# Review of a minibinder against a flavodoxin-like domain-containing protein

The target is a flavodoxin-like domain-containing protein, and the binder is a 91-residue minibinder.

Target sequence: MKTLVVFYSRSGTTKRVAEELAKALNADVDEVIDKKSRRGIIGFLRAGYDATRGKTTEIEFTKDPSKYDLVIVGTPVWNGRITPAIKTYLLRNRERIKGAVFFATCAGRAGKCLEQMEELYGDKALLKKTIVKKELEKGIRELKEELKALITT

Starting binder, the first baseline: QFFYDFLQEAAEELRASPNRSAKEERILKIISAAMKAWKQSGGGDDDSEVYWAALMKVLDKIEESEDEDDEEDEAADEEEVDAVKALLRRR

In silico complex, binder last:
């Protein structure tokens, strides 16, 4: 099962999860770049506003998801919502994703984020996982186990 | 609720930073005051857009002032805190 891990990360937490999953699955990785700056604490606060307003953004990515059987899409949660970068990615690519897994990284509660991802995708995800930052290693381990079980069936 | 949790995350990030700039110190003060005012007003999910708008206005003022001198005015800091409190009281 040819697998791609697509992610957006501002502070590196989601990137770390994505890279660990890709290593465990021998999967390709594609980082979605948000062309709007999210640097610094002001960038963080404005990011919450943009997510709350349901905004899209300008993005860059490099891999074609249609070449994969499984696409794992990861996003941090901003104010209980999907990030603009991953919202934009899903809107552009949903018809080119044969099978999807979603994960969301959050400090607290994921809110609507995973539901928004599934709504944007327009089909059922094979797995949806919230990974809480305080329990990051546990969340990564559990998601690895769930993904390996999914792939080997 | 999510607004409060989000501001708490921002405050925690700032407090963990070893070398906060004067601008970051102003933002930490404003976030802390906003969290306190939100809690005291009994804010709920229905009011989150108003709180966001008030915060964005304050952030715009901070960015317009630039960070040319780090010795920020205490009077300016109190004015920014008071502006957030006043906007949060508009219900």
């Amino acid at each position: 099962m040819k697998t791609l891990v697509v992610f957006y990360s501002r502070s590196g937490t989601t990137k770390r999860v994505a890279e660990e999953l890709a290593k465990a699955l021998n999967a390709d990785v594609d980082e979605v770049i948000d062309k709007k700056s999210r640097r610094g604490i002001i960038g963080f606060l404005r990011a919450g506003y943009d997510a709350t307003r349901g905004k899209t953004t300008e993005i860059e990515f490099t891999k074609d998801p249609s070449k994969y059987d499984l696409v794992i899409v990861g996003t941090p949660v901003w104010n209980g919502r999907i990030t603009p970068a991953i919202k934009t990615y899903l809107l552009r690519n949903r018809e080119r994703i044969k099978g999807a897994v979603f994960f969301a990284t959050c400090a607290g509660r994921a809110g609507k984020c995973l539901e928004q991802m599934e709504e944007l995708y327009g089909d059922k995800a094979l797995l949806k996982k919230t990974i809480v930052k305080k329990e990051l290693e546990k969340g990564i381990r559990e998601l690895k186990e769930e993904l390996k079980a999914l792939i080997t069936t | 609720q999510f607004f409060y949790d989000f501001l708490q995350e921002a405050a925690e990030e700032l407090r963990a930073s070893p070398n906060r700039s004067a601008k970051e110190e102003r933002i930490l003060k404003i976030i802390s005051a906003a969290m306190k005012a939100w809690k005291q007003s009994g804010g709920g999910d229905d009011d989150s857009e108003v709180y966001w708008a008030a915060l964005m206005k304050v952030l715009d003022k901070i960015e317009e002032s630039e960070d040319e001198d780090d010795e920020e005015d205490e009077a300016a800091d109190e004015e920014e805190v008071d502006a957030v409190k006043a906007l949060l009281r508009r219900r």

Every structure described here is a computed model, and every change in binding is a structure prediction model's judgement of the interface, not a measurement.

## Step 1: p.Ile27Ala, p.Ala53Asp and p.Glu63Asp

What p.Ile27Ala, p.Ala53Asp and p.Glu63Asp did together, basically, was reduce predicted binding, so the baseline stayed as it was. In the baseline, binder Ile27 on helix 2 lay against target Ile41 and Ile42. On helix 3, Ala53 had no lasting contact, while Glu63 touched target Ile42 and formed a salt bridge with target Arg46. The variant's interface could not be modelled with confidence, so its new contacts are unknown. Alanine offers less greasy surface than isoleucine, which may have contributed, but the three mutations cannot be separated.

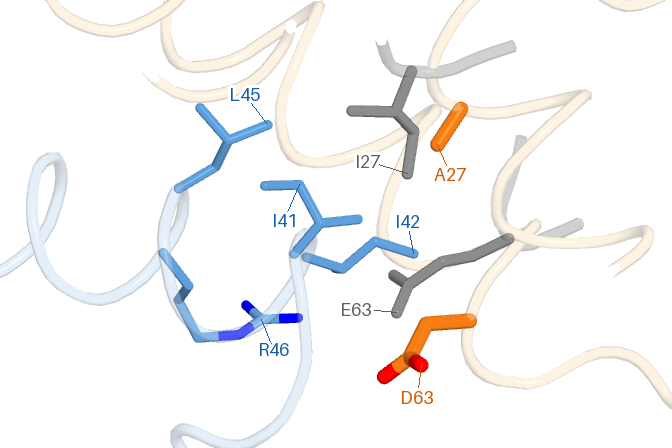
Close-up of p.Ile27Ala and p.Glu63Asp near target Ile41, Ile42, Leu45 and Arg46, with the old side chains in gray, the new ones in orange and the target's residues in blue. Only one of the repeated predictions is pictured each time, with dashes for its possible hydrogen bonds; the text goes by what most predictions agree on, which may be fewer bonds.

## Step 2: p.Phe3Met, p.Phe6His and p.Leu14Phe

The p.Phe3Met, p.Phe6His and p.Leu14Phe variant of the binder was predicted to lose affinity, and the baseline was kept. All three positions are on helix 1. Phe6 had nestled among target Phe44, Leu45, Gly48, Trp78 and Asn79. His6 gained hydrogen bonds to the backbone of Phe44 and to Asn79, but lost Trp78. Met3 gave up a marginal contact with Asn79, while Phe14 kept Ile41 and added Gly40 and Phe44. Binder Leu28 and Ile31 also reached Ile41. Histidine is more polar than phenylalanine and may suit this largely greasy site less well, though the contact changes alone don't settle the matter.

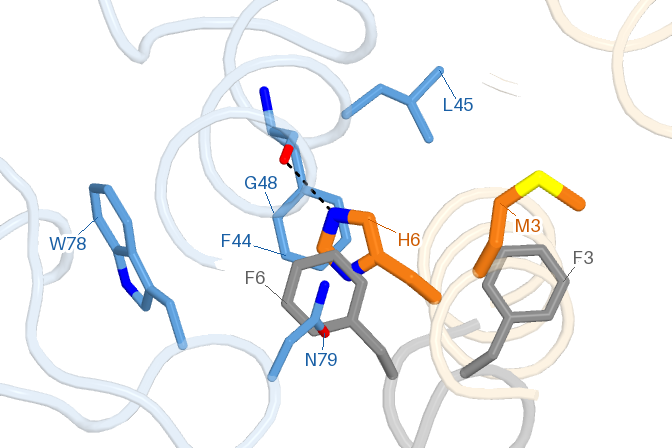
Close-up of p.Phe6His and p.Phe3Met with target Phe44, Leu45, Gly48, Trp78 and Asn79.

## Step 3: p.Phe2Leu, p.Leu14Tyr and p.Asp60Phe

Engagement of the target by the p.Phe2Leu, p.Leu14Tyr and p.Asp60Phe variant was predicted to wane, so none of these mutations was carried forward. Phe2, at the start of helix 1, had covered target Asn79, Gly80, Arg109 and Gly111; Leu2 kept only Arg109. Tyr14 still rested on Ile41. On helix 3, Asp60 had paired with target Arg46, and Phe60 could touch that arginine but not form a salt bridge. Binder Gln1 also lost Arg109, while Ile31 gained Ile41. The lost charge pairing is one plausible cost among several.

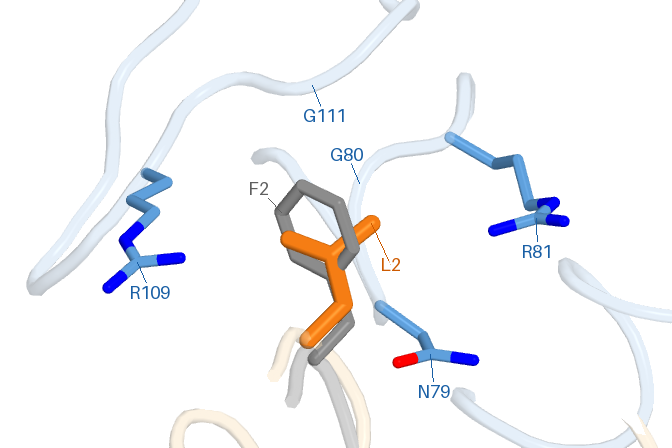
Close-up of p.Phe2Leu with target Asn79, Gly80, Arg81, Arg109 and Gly111.

## Step 4: p.Glu9Asp, p.Ala10Leu and p.Ile27Thr

What p.Glu9Asp, p.Ala10Leu and p.Ile27Thr did, basically, was reduce predicted binding by a large margin. The baseline did not change. Glu9 and Ala10 on helix 1 had both met target Phe44, with Ala10 also against Ile41. Ile27 had covered Ile41 and Ile42 from helix 2. No reliable arrangement was predicted for the variant, so its contacts cannot be compared. Threonine is more polar than isoleucine and probably a poorer partner for two target isoleucines, but its share of the loss is unknown.

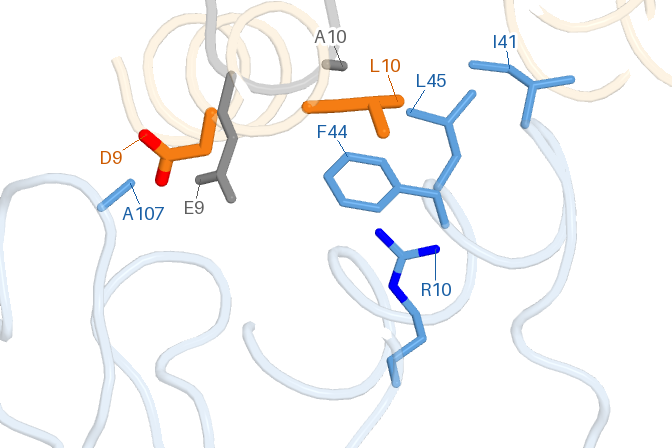
Close-up of p.Ala10Leu and p.Glu9Asp with target Arg10, Ile41, Phe44, Leu45 and Ala107.

## Step 5: p.Leu59Asn

The p.Leu59Asn variant of the binder was predicted to lose affinity, and Leu59 stayed in the baseline. This helix 3 residue had sat against target Leu45. The asparagine version gave no trustworthy interface model, so there is no new contact to inspect. Because this mutation was made alone, the predicted loss belongs to it. The likely reason is that asparagine's polar side chain is a poor match for a leucine.

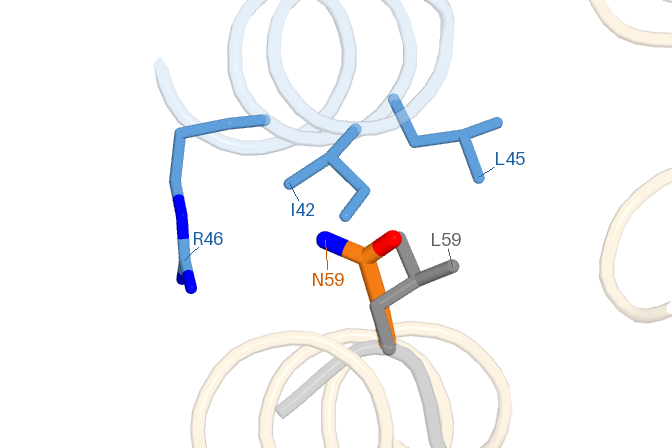
Close-up of p.Leu59Asn with target Ile42, Leu45 and Arg46.

## Step 6: p.Phe6Lys, p.Glu9Met and p.Glu13Lys

Engagement of the target by the p.Phe6Lys, p.Glu9Met and p.Glu13Lys variant was predicted to wane, and the baseline held. Lys6 kept target Phe44 and Asn79 but lost Leu45, Gly48 and Trp78. Met9 only grazed Phe44. Lys13 still met Ile41 but lost the salt bridge that Glu13 had made with target Arg10. The binder also shifted on the target: Leu7 gained Leu45 and Glu49 paired with target Arg53, while Gln1 lost Arg109, Phe2 lost Gly111 and Ile27 lost Ile41. Lysine has no aromatic ring with which to replace Phe6, which may explain part of the loss.

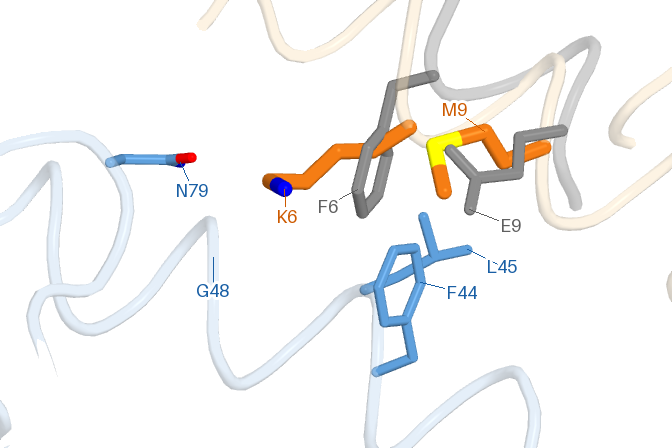
Close-up of p.Phe6Lys and p.Glu9Met with target Phe44, Leu45, Gly48 and Asn79, the old binder laid onto the new pose.

## Step 7: p.Phe6Trp, p.Glu9Gln and p.Ala53Asp

What p.Phe6Trp, p.Glu9Gln and p.Ala53Asp did, basically, was boost predicted binding by a large margin, and all three entered the baseline. Trp6 kept every contact of Phe6 and added a side-chain hydrogen bond to the backbone of target Phe44. Gln9 stayed against Phe44. Asp53, where alanine had made no lasting contact, formed a salt bridge with target Arg53. Elsewhere, Leu7 gained Leu45 and Glu49 gained Arg53, while Phe2 lost Gly111 and Glu13 lost its pairing with target Arg10. A large aromatic ring and a new opposite charge both make sense here, but the step does not divide the credit.

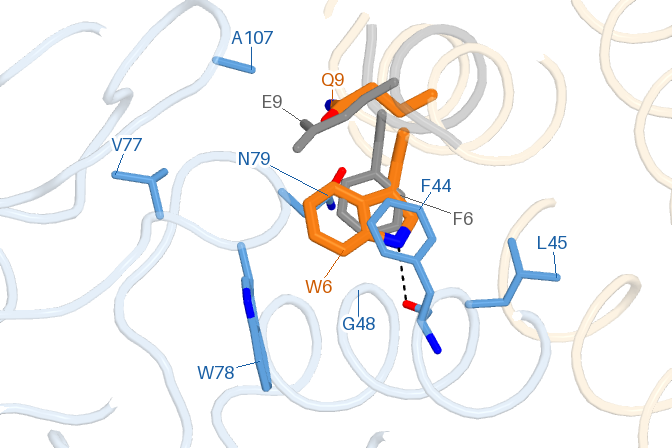
Close-up of p.Phe6Trp and p.Glu9Gln with target Phe44, Leu45, Gly48, Val77, Trp78, Asn79 and Ala107.

## Step 8: p.Leu59Val

The p.Leu59Val variant of the binder was predicted to gain affinity, and Val59 joined the baseline. The side chain exchanged target Leu45 for Ile42. Around it, Phe2 regained Gly111, Trp6 moved from Leu45 to Ala47, and Trp52 took up Leu45. Leu7 lost Leu45, and binder Asp47 lost a salt bridge with target Arg81. Valine is smaller than leucine but still greasy, so it may fit better here without giving up hydrophobic contact.

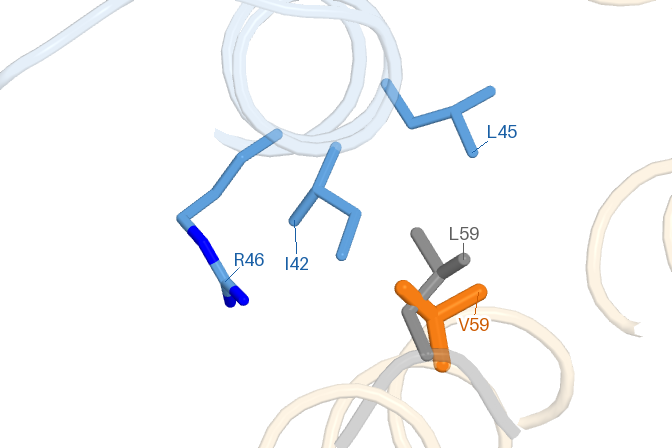
Close-up of p.Leu59Val with target Ile42, Leu45 and Arg46.

## Step 9: p.Gln1Asp, p.Glu49Leu and p.Glu63Asp

Engagement of the target by the p.Gln1Asp, p.Glu49Leu and p.Glu63Asp variant was predicted to intensify, and all three mutations were carried forward. Asp1 made the same marginal contact with target Arg109 as Gln1. Asp63 preserved both the Ile42 contact and the salt bridge with Arg46. Leu49 gave up a salt bridge with target Arg53 but still lay against it and added Thr52. Val59 also gained Leu45. Leucine's greasy surface may have been worth more than a second acid near Arg53, since Asp53 was already paired there, but the mutations were not tested apart.

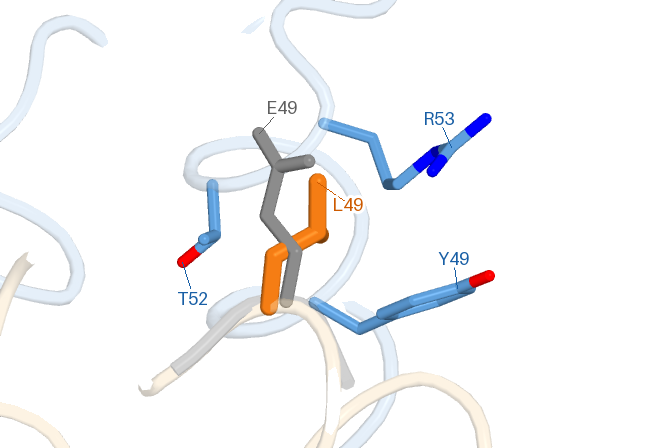
Close-up of p.Glu49Leu with target Tyr49, Thr52 and Arg53.

## Step 10: p.Phe2Leu

What p.Phe2Leu did, basically, was leave predicted binding about as it was, so Phe2 remained in the baseline. Leu2 held on to target Asn79, Gly80 and Arg109 and lost only Gly111. Glu13 gained Ile41, while Trp52 lost Leu45 and Asn79. Leucine is also hydrophobic, which probably explains why the change was tolerated.

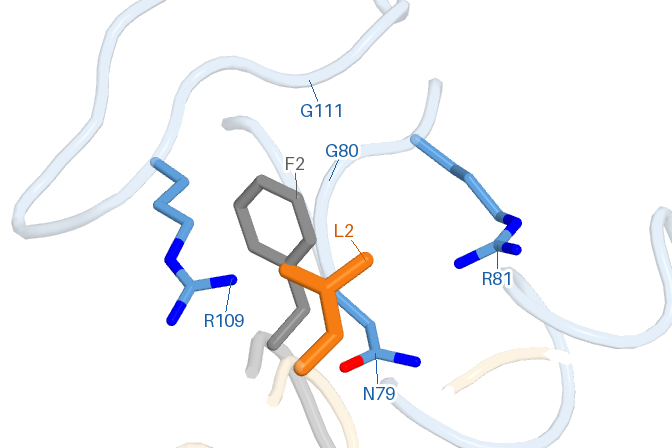
Close-up of p.Phe2Leu with target Asn79, Gly80, Arg81, Arg109 and Gly111.

## Step 11: p.Phe3Asn, p.Asp5Gly and p.Trp6Gln

The p.Phe3Asn, p.Asp5Gly and p.Trp6Gln variant of the binder was predicted to lose much of its affinity, and the baseline stood. Gln6 kept the hydrogen bond to the backbone of target Phe44 and touched Phe44 and Leu45, but lost Ala47, Gly48, Trp78 and Asn79. Asn3 still hydrogen-bonded to Asn79, Gly5 lost a faint contact with Arg109, and Phe2 came away from Asn79, Gly80 and Arg109. Glu13 gained Ile41 and Asp53 gained Tyr49. Glutamine lacks tryptophan's broad aromatic surface, so keeping the hydrogen bond may not have been enough.

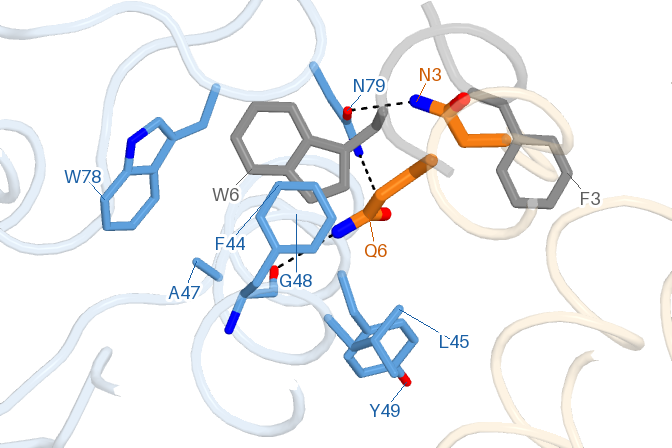
Close-up of p.Trp6Gln and p.Phe3Asn with target Phe44, Leu45, Ala47, Gly48, Tyr49, Trp78 and Asn79.

## Step 12: p.Ile31Val

Engagement of the target by the p.Ile31Val variant was predicted to persist almost unchanged, and Ile31 was retained. From helix 2, Val31 kept the contact with target Leu45, although Val59 lost its own. The two side chains are similar in size and greasiness, which fits the small effect.

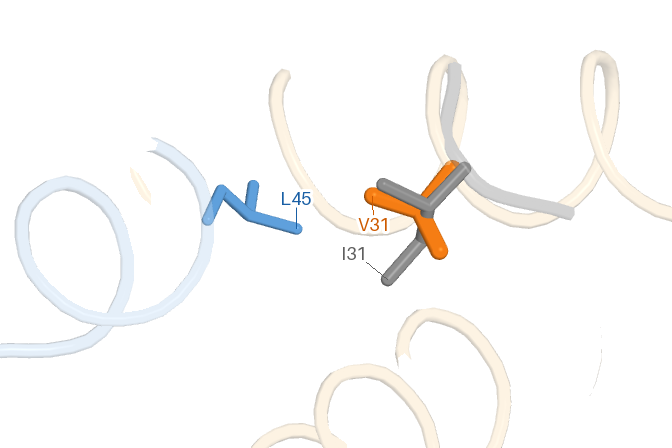
Close-up of p.Ile31Val with target Leu45.

## Step 13: p.Glu25Gln, p.Ile31Val and p.Val50Lys

What p.Glu25Gln, p.Ile31Val and p.Val50Lys did, basically, was leave predicted binding about as it was, and none was adopted. Positions 25 and 50 had no lasting target contact before or after. Val31 again kept Leu45, and Val59 again lost it. Changes of charge at 25 and 50 probably mattered little because neither residue engages the target.

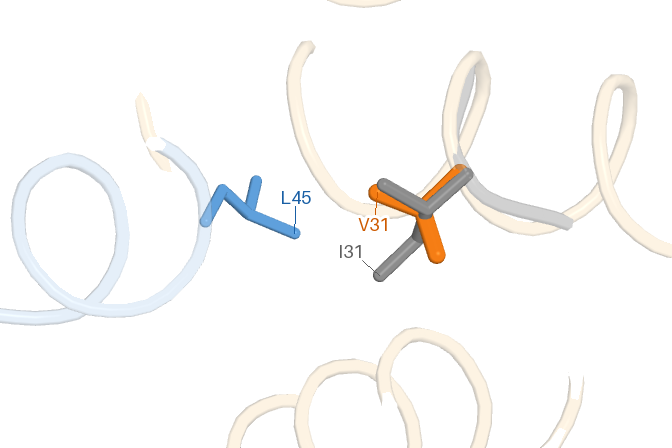
Close-up of p.Ile31Val, from the set with p.Glu25Gln and p.Val50Lys, with target Leu45.

## Step 14: p.Ile27Ala

The p.Ile27Ala variant of the binder was predicted to lose affinity, so Ile27 stayed in the baseline. Ile27 had been resting on target Ile42; Ala27 made only slight contact with Ile41. Trp52 also lost Leu45. Made alone, this mutation ties the predicted loss to position 27, where alanine is probably too small to cover the target's isoleucines.

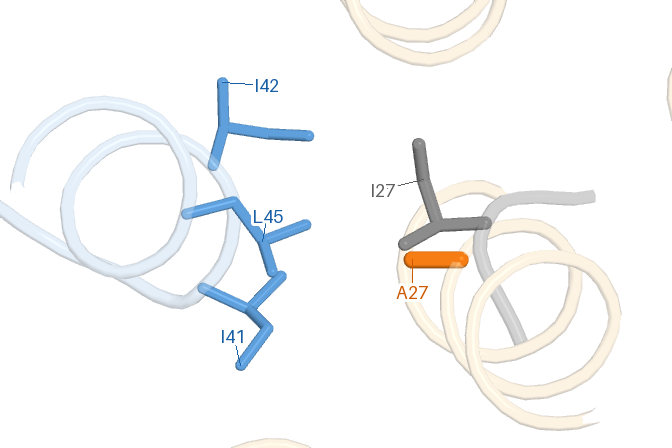
Close-up of p.Ile27Ala with target Ile41, Ile42 and Leu45.

## Step 15: p.Phe2Tyr, p.Phe3Leu and p.Leu49Arg

Engagement of the target by the p.Phe2Tyr, p.Phe3Leu and p.Leu49Arg variant was predicted to wane sharply, and the baseline was unchanged. Tyr2 lost only Gly111. Leu3 lost the backbone hydrogen bond that Phe3 had made to target Asn79. Arg49 lost Thr52 and lay against target Arg53, which carries the same charge. Trp52 also lost Leu45. Repulsion between the two arginines is a likely contributor, though not an isolated one.

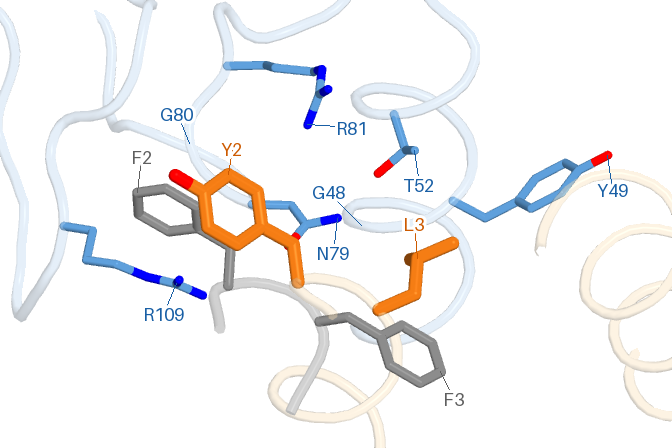
Close-up of p.Phe2Tyr and p.Phe3Leu with target Gly48, Tyr49, Thr52, Asn79, Gly80, Arg81 and Arg109.

## Step 16: p.Phe2Asn, p.Leu49Glu and p.Met56Phe

What p.Phe2Asn, p.Leu49Glu and p.Met56Phe did, basically, was reduce predicted binding, and the baseline was kept. Asn2 retained only target Asn79, losing Gly80, Arg109 and Gly111. Glu49 regained a salt bridge with Arg53 but lost Thr52. Phe56 met the same Leu45, Arg46 and Tyr49 as Met56. Leu7 and Ala10 gained Leu45, while Trp52 and Val59 lost it. Asparagine's small, polar side chain probably replaced Phe2 poorly, but the other two mutations may also have contributed.

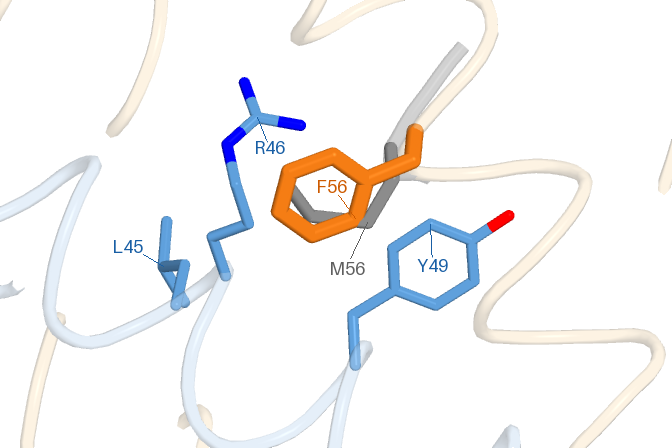
Close-up of p.Met56Phe with target Leu45, Arg46 and Tyr49.

## The overall best design

The best design was the baseline set in step 9. It carries p.Gln1Asp, p.Phe6Trp, p.Glu9Gln, p.Glu49Leu, p.Ala53Asp, p.Leu59Val and p.Glu63Asp, and its predicted binding was far stronger than that of the starting binder.

Final binder: DFFYDWLQQAAEELRASPNRSAKEERILKIISAAMKAWKQSGGGDDDSLVYWDALMKVVDKIDESEDEDDEEDEAADEEEVDAVKALLRRR

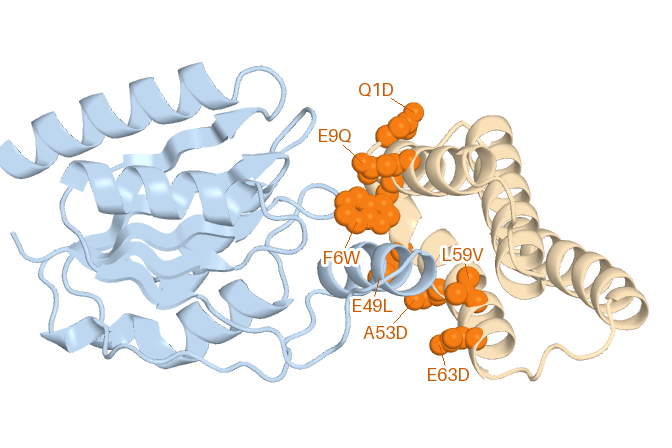
The whole final complex, with the target in pale blue, the binder in pale orange and the side chains that differ from the start as orange spheres.

## What this target wants from a binder

The predictions favor a greasy, partly aromatic binder face with acids placed beside the target's arginines.

Position 6 faces target Phe44, Gly48 and Trp78, and a large aromatic looks best there. Tryptophan came in with the largest gain, while histidine, lysine and glutamine all appeared in weaker sets. Position 2 wants a hydrophobic side chain: leucine alone matched phenylalanine, whereas asparagine came in a losing set.

Against target Ile41, Ile42 and Leu45, the clearest lessons come from single mutations. Isoleucine is favored over alanine at position 27. At position 59, valine was favored over leucine, and leucine over asparagine. Position 31 accepts either isoleucine or valine.

Acids at 53, 60 and 63 suit target Arg53 and Arg46. The support is less direct, because Asp53 and Asp63 each appeared in both losing and winning sets, and Asp60 was replaced only alongside other changes. At position 49, leucine came in a winning set, while the sets that replaced it with arginine or glutamate lost.

What to avoid, on these predictions, is trimming or polarizing the greasy contacts, and placing a positive charge beside target Arg53. A hydrogen bond or salt bridge gained at the expense of hydrophobic cover did not reliably pay.